User: A phenylalanine sits on a loop of my target, a pseudouridine synthase from Bacillota, amid a site lined with arginines.

Target sequence: MSRERLDKILALHVTDSRKDAGAMIRRGEIAVNGKVVKKADFKVDTLLDEVTINGEPLSIKEFVYLMMNKPSGVLSAARDARAQTVVDLLPPVLKRRGLFPAGRLDRDTEGLLIITDDGAYAHRMLMPKSNVYKHYEAVLARPVTADDVAAFENGVVLKDRVCLPAKLEVLEEGEHPLVRVRIHEGKFHQVKRMFLARNNEVLKLKRVKIGALVLDNTLKPGEAREMSVEEANSVFL

Starting minibinder, 79 residues: MNFSEEVREEIKELLRRIIRAAGKDPNEVFITADELFSVLDREGPEILEEAVEEAVDYFYDGDNEKLKEALKKILKRLE

Co-folded model of the target and the binder:
Amino acid sequence: MSRERLDKILALHVTDSRKDAGAMIRRGEIAVNGKVVKKADFKVDTLLDEVTINGEPLSIKEFVYLMMNKPSGVLSAARDARAQTVVDLLPPVLKRRGLFPAGRLDRDTEGLLIITDDGAYAHRMLMPKSNVYKHYEAVLARPVTADDVAAFENGVVLKDRVCLPAKLEVLEEGEHPLVRVRIHEGKFHQVKRMFLARNNEVLKLKRVKIGALVLDNTLKPGEAREMSVEEANSVFL
Amino acid sequence: MNFSEEVREEIKELLRRIIRAAGKDPNEVFITADELFSVLDREGPEILEEAVEEAVDYFYDGDNEKLKEALKKILKRLE
Repeated sequence: MSRERLDKILALHVTDSRKDAGAMIRRGEIAVNGKVVKKADFKVDTLLDEVTINGEPLSIKEFVYLMMNKPSGVLSAARDARAQTVVDLLPPVLKRRGLFPAGRLDRDTEGLLIITDDGAYAHRMLMPKSNVYKHYEAVLARPVTADDVAAFENGVVLKDRVCLPAKLEVLEEGEHPLVRVRIHEGKFHQVKRMFLARNNEVLKLKRVKIGALVLDNTLKPGEAREMSVEEANSVFL
Repeated sequence: MNFSEEVREEIKELLRRIIRAAGKDPNEVFITADELFSVLDREGPEILEEAVEEAVDYFYDGDNEKLKEALKKILKRLE
């Protein structure tokens, strides 16, 4: 990793324009390691230096990987003209330009969401050949039968296709049981459609694990934290 | 398809952005596709959303040429 020009870093993570980045620098809005810098070509070390914009921290790492406990009712998108997105929920210290959700969750689905600006990582995680298992917990409208468990293992038959083999496990019995579903594909509304095909309905859905990456239970809904590269890469395990 | 001229033009511009980014800027594909899906979920018919999702699957398979071809067909049908 080499040292980079300050204006390039700001254009990448803040402004999308070297001209606008230069203007910010010349106005004295940028400090490096606590000292205001007014030279656009000032070199910063993206691993060691601390950059602030008007006192607010900016991450200048090459890539960031964030874990969010996604709440219900929020869009899995980088931005939207009308509705609140998962990126809008990030605290300023974690925000920067170019962040997007890797592996979308439906608006009303909760749980483990990865937010990153590493497109290659996201692409690899979502590529079917990677066989990344996703684990969901669901509250169902009706009890699960042994035939349902067998149907998931054999591949649930939908109107338009047969699903890959999955695993269905009852965690808590009852009129509205809590179940775990393990799939390694993620087609449009798949978990909900699988239960509909079994004459059942998902009342609540939460992703709890991607590969070996487990949702951090200390995160309240809407909260996020940075992951290490090792944590982020555990999705492939 | 029964959506306003403003929404139609927004969808068309998002499709063009993905086509331009395909094979060049995967981050822009992710960002723009998510934005397009949120517009379609809110404003568009389900059949169009399904067509766009099928096209974007080519991106996940690493086939940017098929992605572009599929999106261009969708774009042409919106005219």

How do the two meet?

Reply: All structures and binding outcomes here are computed rather than measured. That phenylalanine is Phe100, and the binder's second helix lies against it, running past the target's Arg79 and Arg104. The third helix reaches the target's Phe188. Every residue we discuss below position 75 is the binder's, and the rest are the target's.

User: Is Phe59→Gln a downgrade from the starting design?

Reply: Yes, a predicted downgrade. On the third helix, position 59 keeps its backbone hydrogen bond to the target's His123 but stops packing against it, so the ring probably contributes.

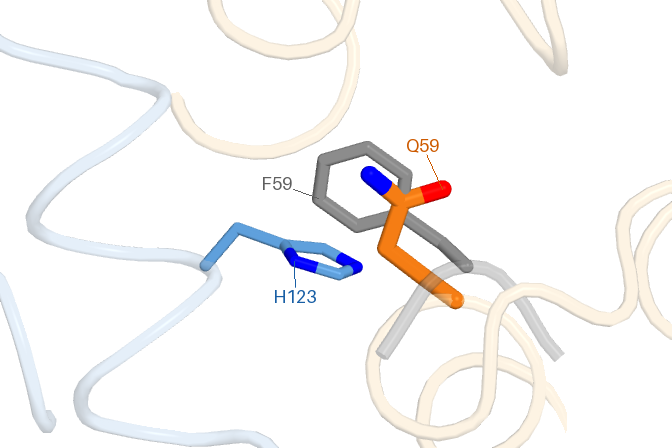
Phe59→Gln beside His123, with the old side chain gray, the new one orange and target residues blue. Here and below, any dashes link polar atoms that lie close in one sampled model; some don't hold up in repeat predictions, and the text doesn't count them.

User: Which way does Ser38→Ala shift affinity?

Reply: Upward, by prediction, making this the running best. Either residue only grazes the target's Leu75 and Asp80, so contacts don't explain the gain. Alanine may simply stabilize the second helix.

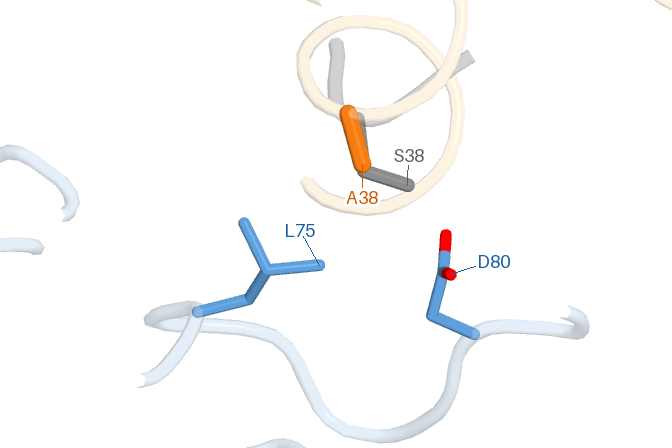
Ser38→Ala near the target's Leu75 and Asp80.

User: Does Asp34→Asn retain, exceed or fall short of the running best's binding?

Reply: It is expected to fall short. This second-helix residue trades packing on the target's Ala77 and Arg104 for a hydrogen bond to the Pro101 backbone. The binder's Asn27 and Ile31 also lose some packing, suggesting a disturbed fit.

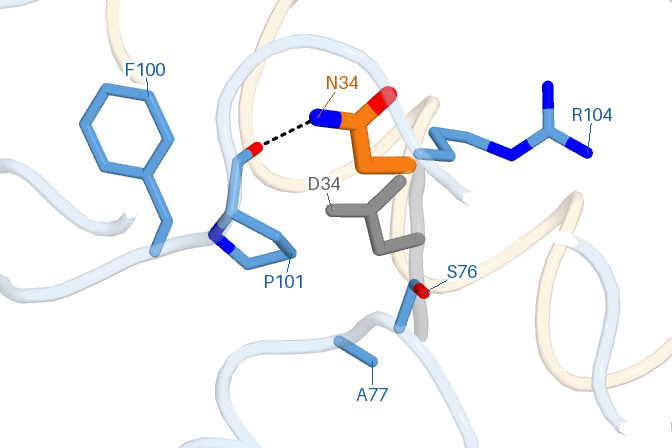
Asp34→Asn with the target's Ala77, Pro101 and Arg104.

User: Should Phe30→Ala count as a downgrade?

Reply: Yes, in the predictions. From the second helix, the ring packs against the target's Phe100, Gly119, Ala122, His123 and Leu126. Alanine makes no stable contact, and nearby Asn27 loses its hydrogen bonds to the target.

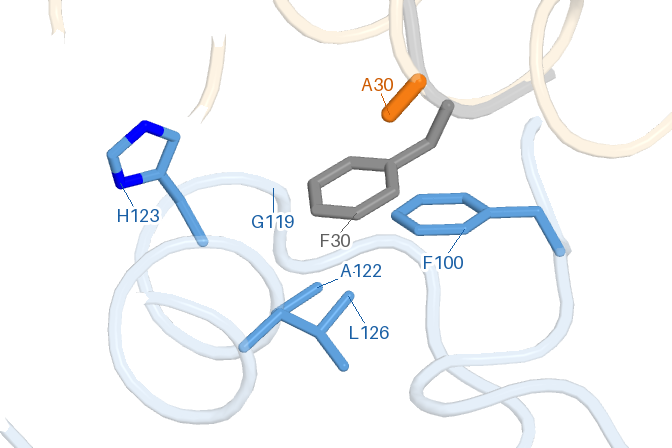
Phe30→Ala among the target's Phe100, Gly119, Ala122, His123 and Leu126.

User: Where does Phe30→Leu move affinity?

Reply: Downward; predicted affinity drops. Leucine still touches the target's Phe100 but misses the helix from Gly119 to Leu126. Being hydrophobic is apparently not enough.

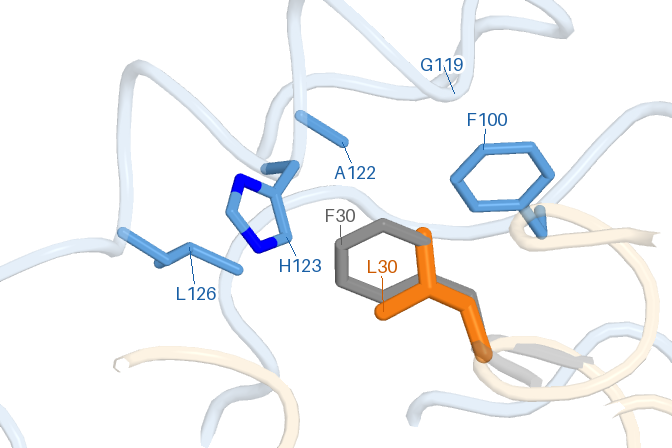
Phe30→Leu with the target's Phe100 and the helix bearing His123.

User: How does Glu35→Lys measure up to the running best?

Reply: Its modelled binding falls far short. This second-helix glutamate forms a salt bridge with the target's Arg79, whereas lysine hardly reaches Arg79 or Asp80. Placing positive charge beside an arginine probably compounds the loss.

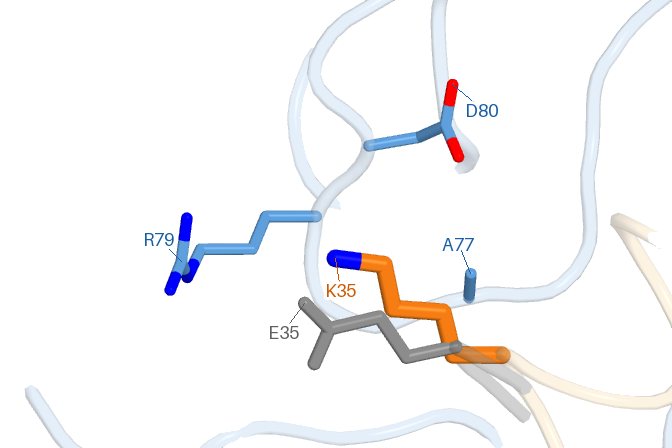
Glu35→Lys near the target's Arg79 and Asp80.

User: Is Ile31→Tyr a step down?

Reply: Yes, a computed downgrade. On the second helix, isoleucine packs against the target's Ala78 and Phe100. Tyrosine keeps Ala78 and adds packing and a hydrogen bond with Arg79, but leaves Phe100, as does the binder's Asn27. The new contacts seem not to compensate.

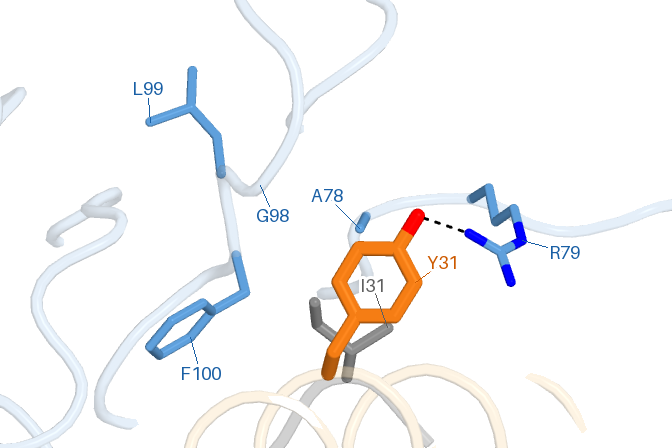
Ile31→Tyr with the target's Ala78, Arg79 and Phe100.

User: Predict the direction for Phe37→Leu/Arg42→Tyr/Glu53→Ser.

Reply: Upward; affinity is predicted to rise, and all three edits join the running best. On the second helix, Leu37 preserves packing on the target's Arg104. Tyr42 gives up a salt bridge to Asp80 but removes a positive charge near Arg82, packing against Arg82, Ala83 and Arg107. On the third helix, Ser53 stays on Phe188 without the old salt bridge to Arg104. Relieved repulsion may help, though no single edit can be credited.

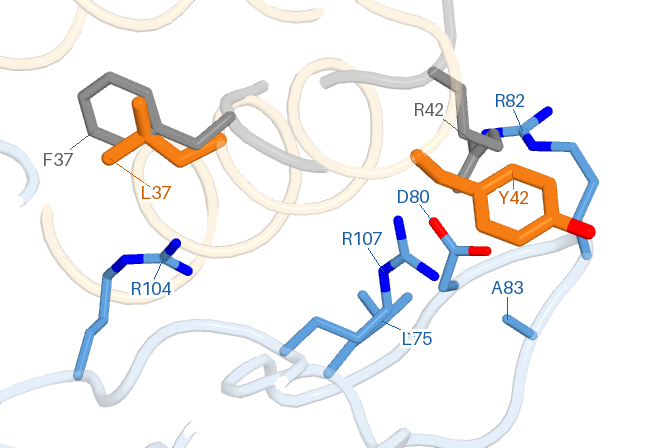
Arg42→Tyr and Phe37→Leu with the target's Asp80, Arg82, Ala83, Arg104 and Arg107.

User: Does Glu43→Lys/Ser53→Asn/Asp57→Thr match, beat or trail the running best?

Reply: It trails in predicted binding. Lys43 turns a salt bridge with the target's Arg82 into a pairing of like charges, Thr57 loses the salt bridge to Lys187, and Asn53 stays on Phe188. The missing acids are plausible causes, but their shares can't be separated.

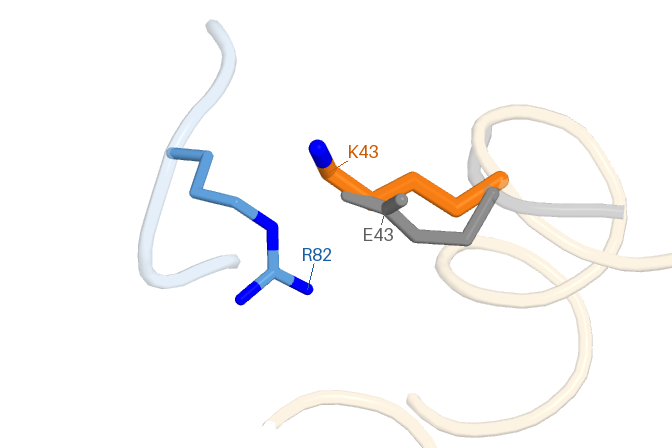
Edit Glu43→Lys beside the target's Arg82.

User: Would Ile31→Leu be a downgrade?

Reply: Yes, a large predicted one. Isoleucine now packs on the target's Gly98 and Phe100, while leucine keeps only Phe100. The binder's Asn27 also loses its hydrogen bonds to the Asp117 and Gly119 backbones. With tyrosine also faring worse, isoleucine's particular shape seems to matter.

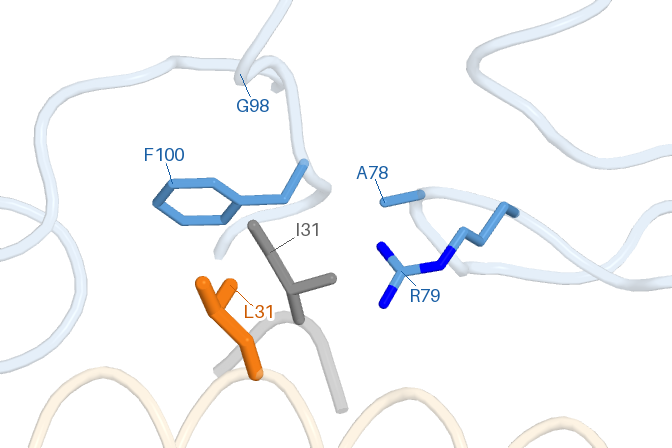
Ile31→Leu with the target's Gly98 and Phe100.

User: Which way does Glu50→Gln push affinity?

Reply: Neither way; predicted affinity is about unchanged, so Glu50 stays. This third-helix residue keeps packing on the target's Phe188. It loses a salt bridge to Arg193 but replaces a like-charge encounter with Asp160 by a hydrogen bond, and these effects may cancel.

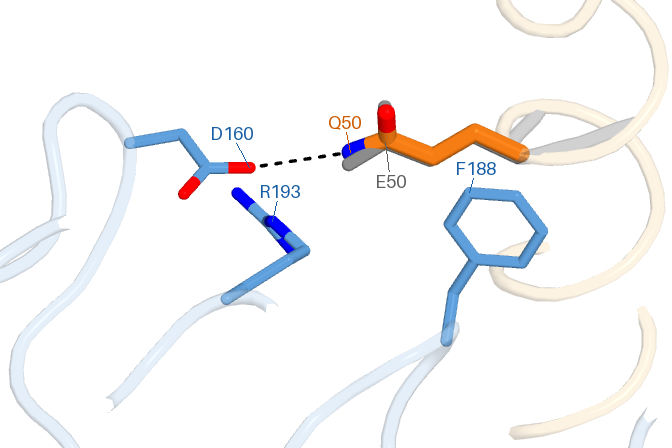
Glu50→Gln among the target's Asp160, Phe188 and Arg193.

User: Does Asp34→Gln retain, exceed or fall short of the running best?

Reply: It roughly retains the computed binding and is not adopted. Like asparagine, glutamine leaves the target's Arg104 and hydrogen-bonds to the Pro101 backbone, but it keeps packing on Ala77 and adds Pro101. Its extra length may explain the difference, although the surrounding design has changed too.

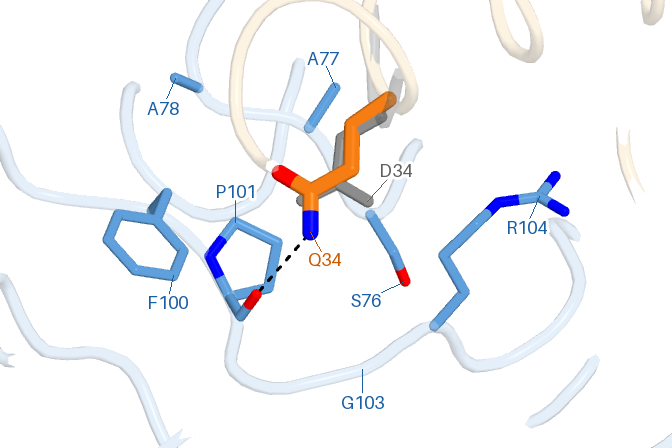
Asp34→Gln with the target's Ala77, Pro101 and Arg104.

User: Should Pro26→Ile be considered a downgrade?

Reply: No, a predicted upgrade, and the new running best. At the start of the second helix, proline has no lasting target contact. Isoleucine packs against Gly119 and His123, probably extending the nonpolar patch around the binder's Phe30.

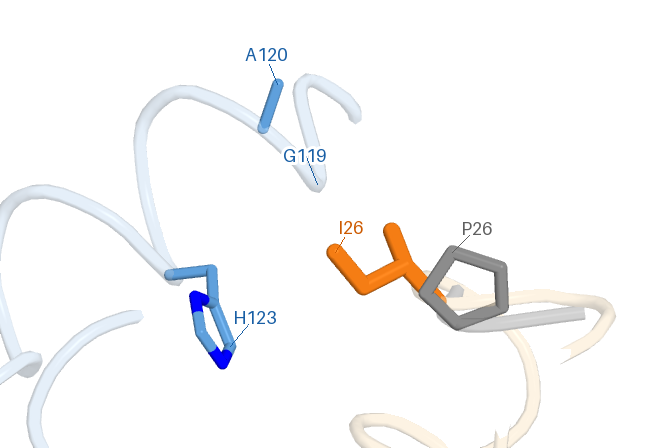
Pro26→Ile beside the target's Gly119 and His123.

User: In which direction does Phe30→Gln shift affinity?

Reply: Neither; it is expected to stay about level, and Phe30 remains. Glutamine packs on the target's Phe100 and hydrogen-bonds to the Gly119 and His123 backbones. Alanine and leucine, tried before Ile26 was present, missed that helix, so engaging it by either packing or hydrogen bonds may be what counts.

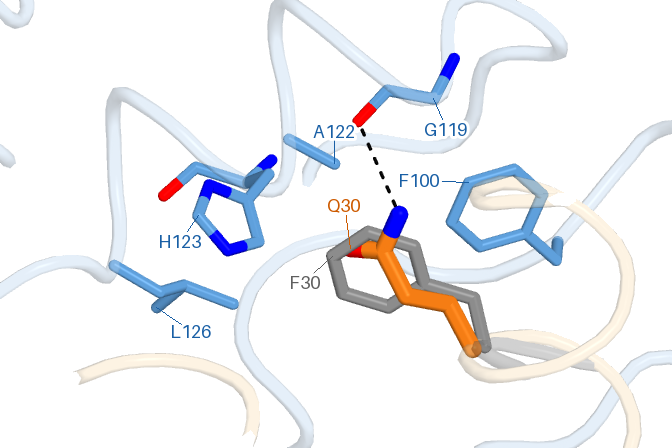
Phe30→Gln with the target's Phe100, Gly119 and His123.

User: How does Asn27→Gln/Leu37→Trp/Glu43→Val compare with the running best?

Reply: It falls far short in the predictions. Gln27 keeps its contacts with the target's Phe100 and Asp117 but moves a hydrogen bond from the Gly119 backbone to Gly98. Trp37 adds Phe188 to its packing on Arg104, and Val43 loses a marginal contact with Arg82. The binder's Ile26, Phe30 and Asp34 each shed some packing, so the larger side chains may displace the helix, though no edit is isolated.

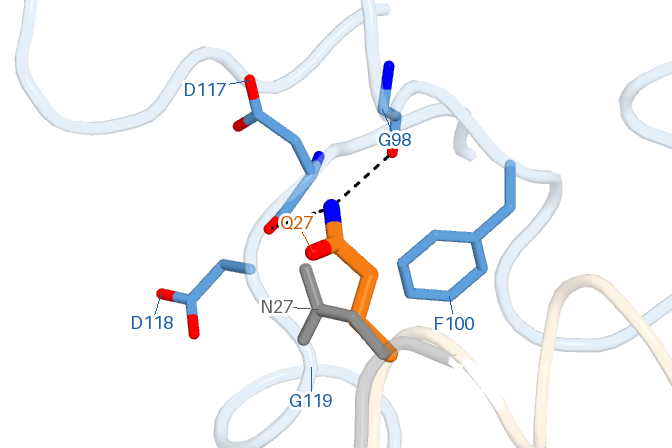
Edit Asn27→Gln with the target's Gly98, Phe100, Asp117 and Gly119.

User: Is Arg17→Gln/Ala38→His/Glu50→Asp a downgrade?

Reply: Yes, as modelled. On the first helix, Gln17 removes a positive charge near the target's Arg79. His38 keeps the packing alanine now has on Leu75 and hydrogen-bonds to the Ser76 backbone. However, the shorter Asp50 loses the Arg193 salt bridge and only brushes Phe188, while the binder's Asp41 parts from Leu75 and Arg107. Those losses may outweigh the gains.

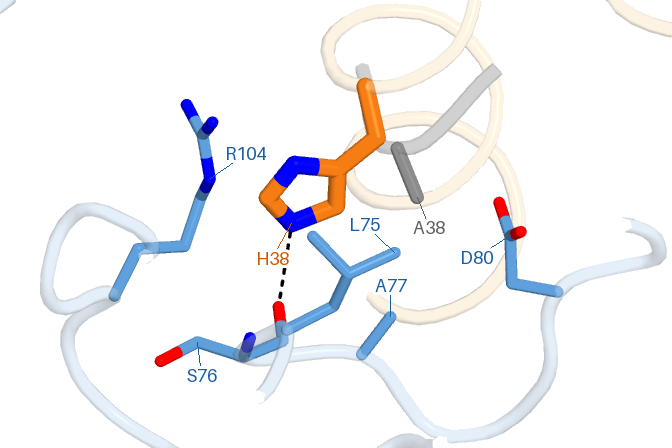
Edit Ala38→His near the target's Leu75 and Ser76.

User: Where does Phe30→Ala/Glu35→Trp/Glu50→Leu take affinity?

Reply: Sharply downward, by prediction. Ala30 touches only the target's Phe100, Trp35 packs on Arg79 without a salt bridge, and Leu50 keeps Phe188 but loses Arg193. Phe30→Ala is already unfavorable alone in an earlier design, and the lost charge pairs may add to that.

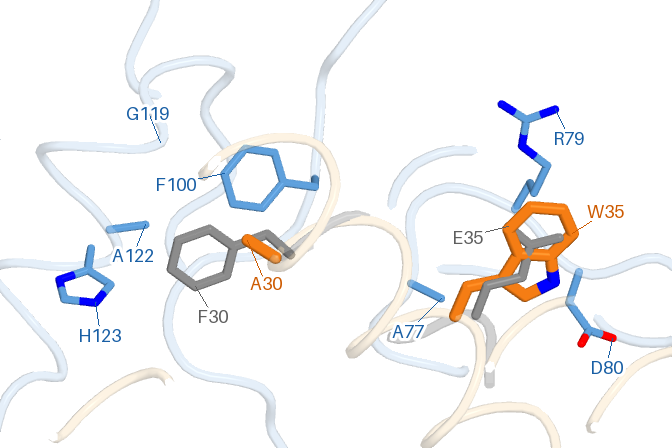
Phe30→Ala and Glu35→Trp with the target's Arg79, Phe100, Gly119 and His123.

User: Which design comes out best overall?

Reply: The one carrying Pro26→Ile/Phe37→Leu/Ser38→Ala/Arg42→Tyr/Glu53→Ser. It is predicted to bind far better than the starting design, with a confidently modelled interface.

Final sequence: MNFSEEVREEIKELLRRIIRAAGKDINEVFITADELLAVLDYEGPEILEEAVSEAVDYFYDGDNEKLKEALKKILKRLE

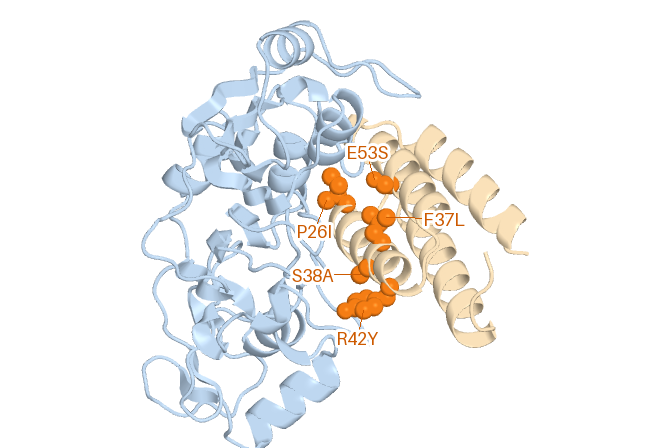
The final complex, with the target pale blue, the binder pale orange and side chains that differ from the start as orange spheres.

User: So what does this target want from a binder?

Reply: The predictions favor a helix fitted closely against the target's Phe100 and its Gly119 to Leu126 stretch. That means isoleucine at binder positions 26 and 31, Asn27 hydrogen-bonding to the target's backbone, and phenylalanine or glutamine at 30. From the third helix, Phe59 adds packing on His123.

Along the basic loops, they favor Glu35 facing Arg79, aspartate or glutamine at 34, and alanine over serine at 38. Leu37, Tyr42 and Ser53 are favored as a set. Position 50 takes glutamate or glutamine against Phe188, and Asp57 pairs with Lys187, though its own contribution is untested.

They disfavor lysine facing the target's arginines, alanine or leucine at 30, leucine or tyrosine at 31, asparagine at 34 and glutamine at 59. A new hydrogen bond is no assurance of a predicted gain when existing packing is lost.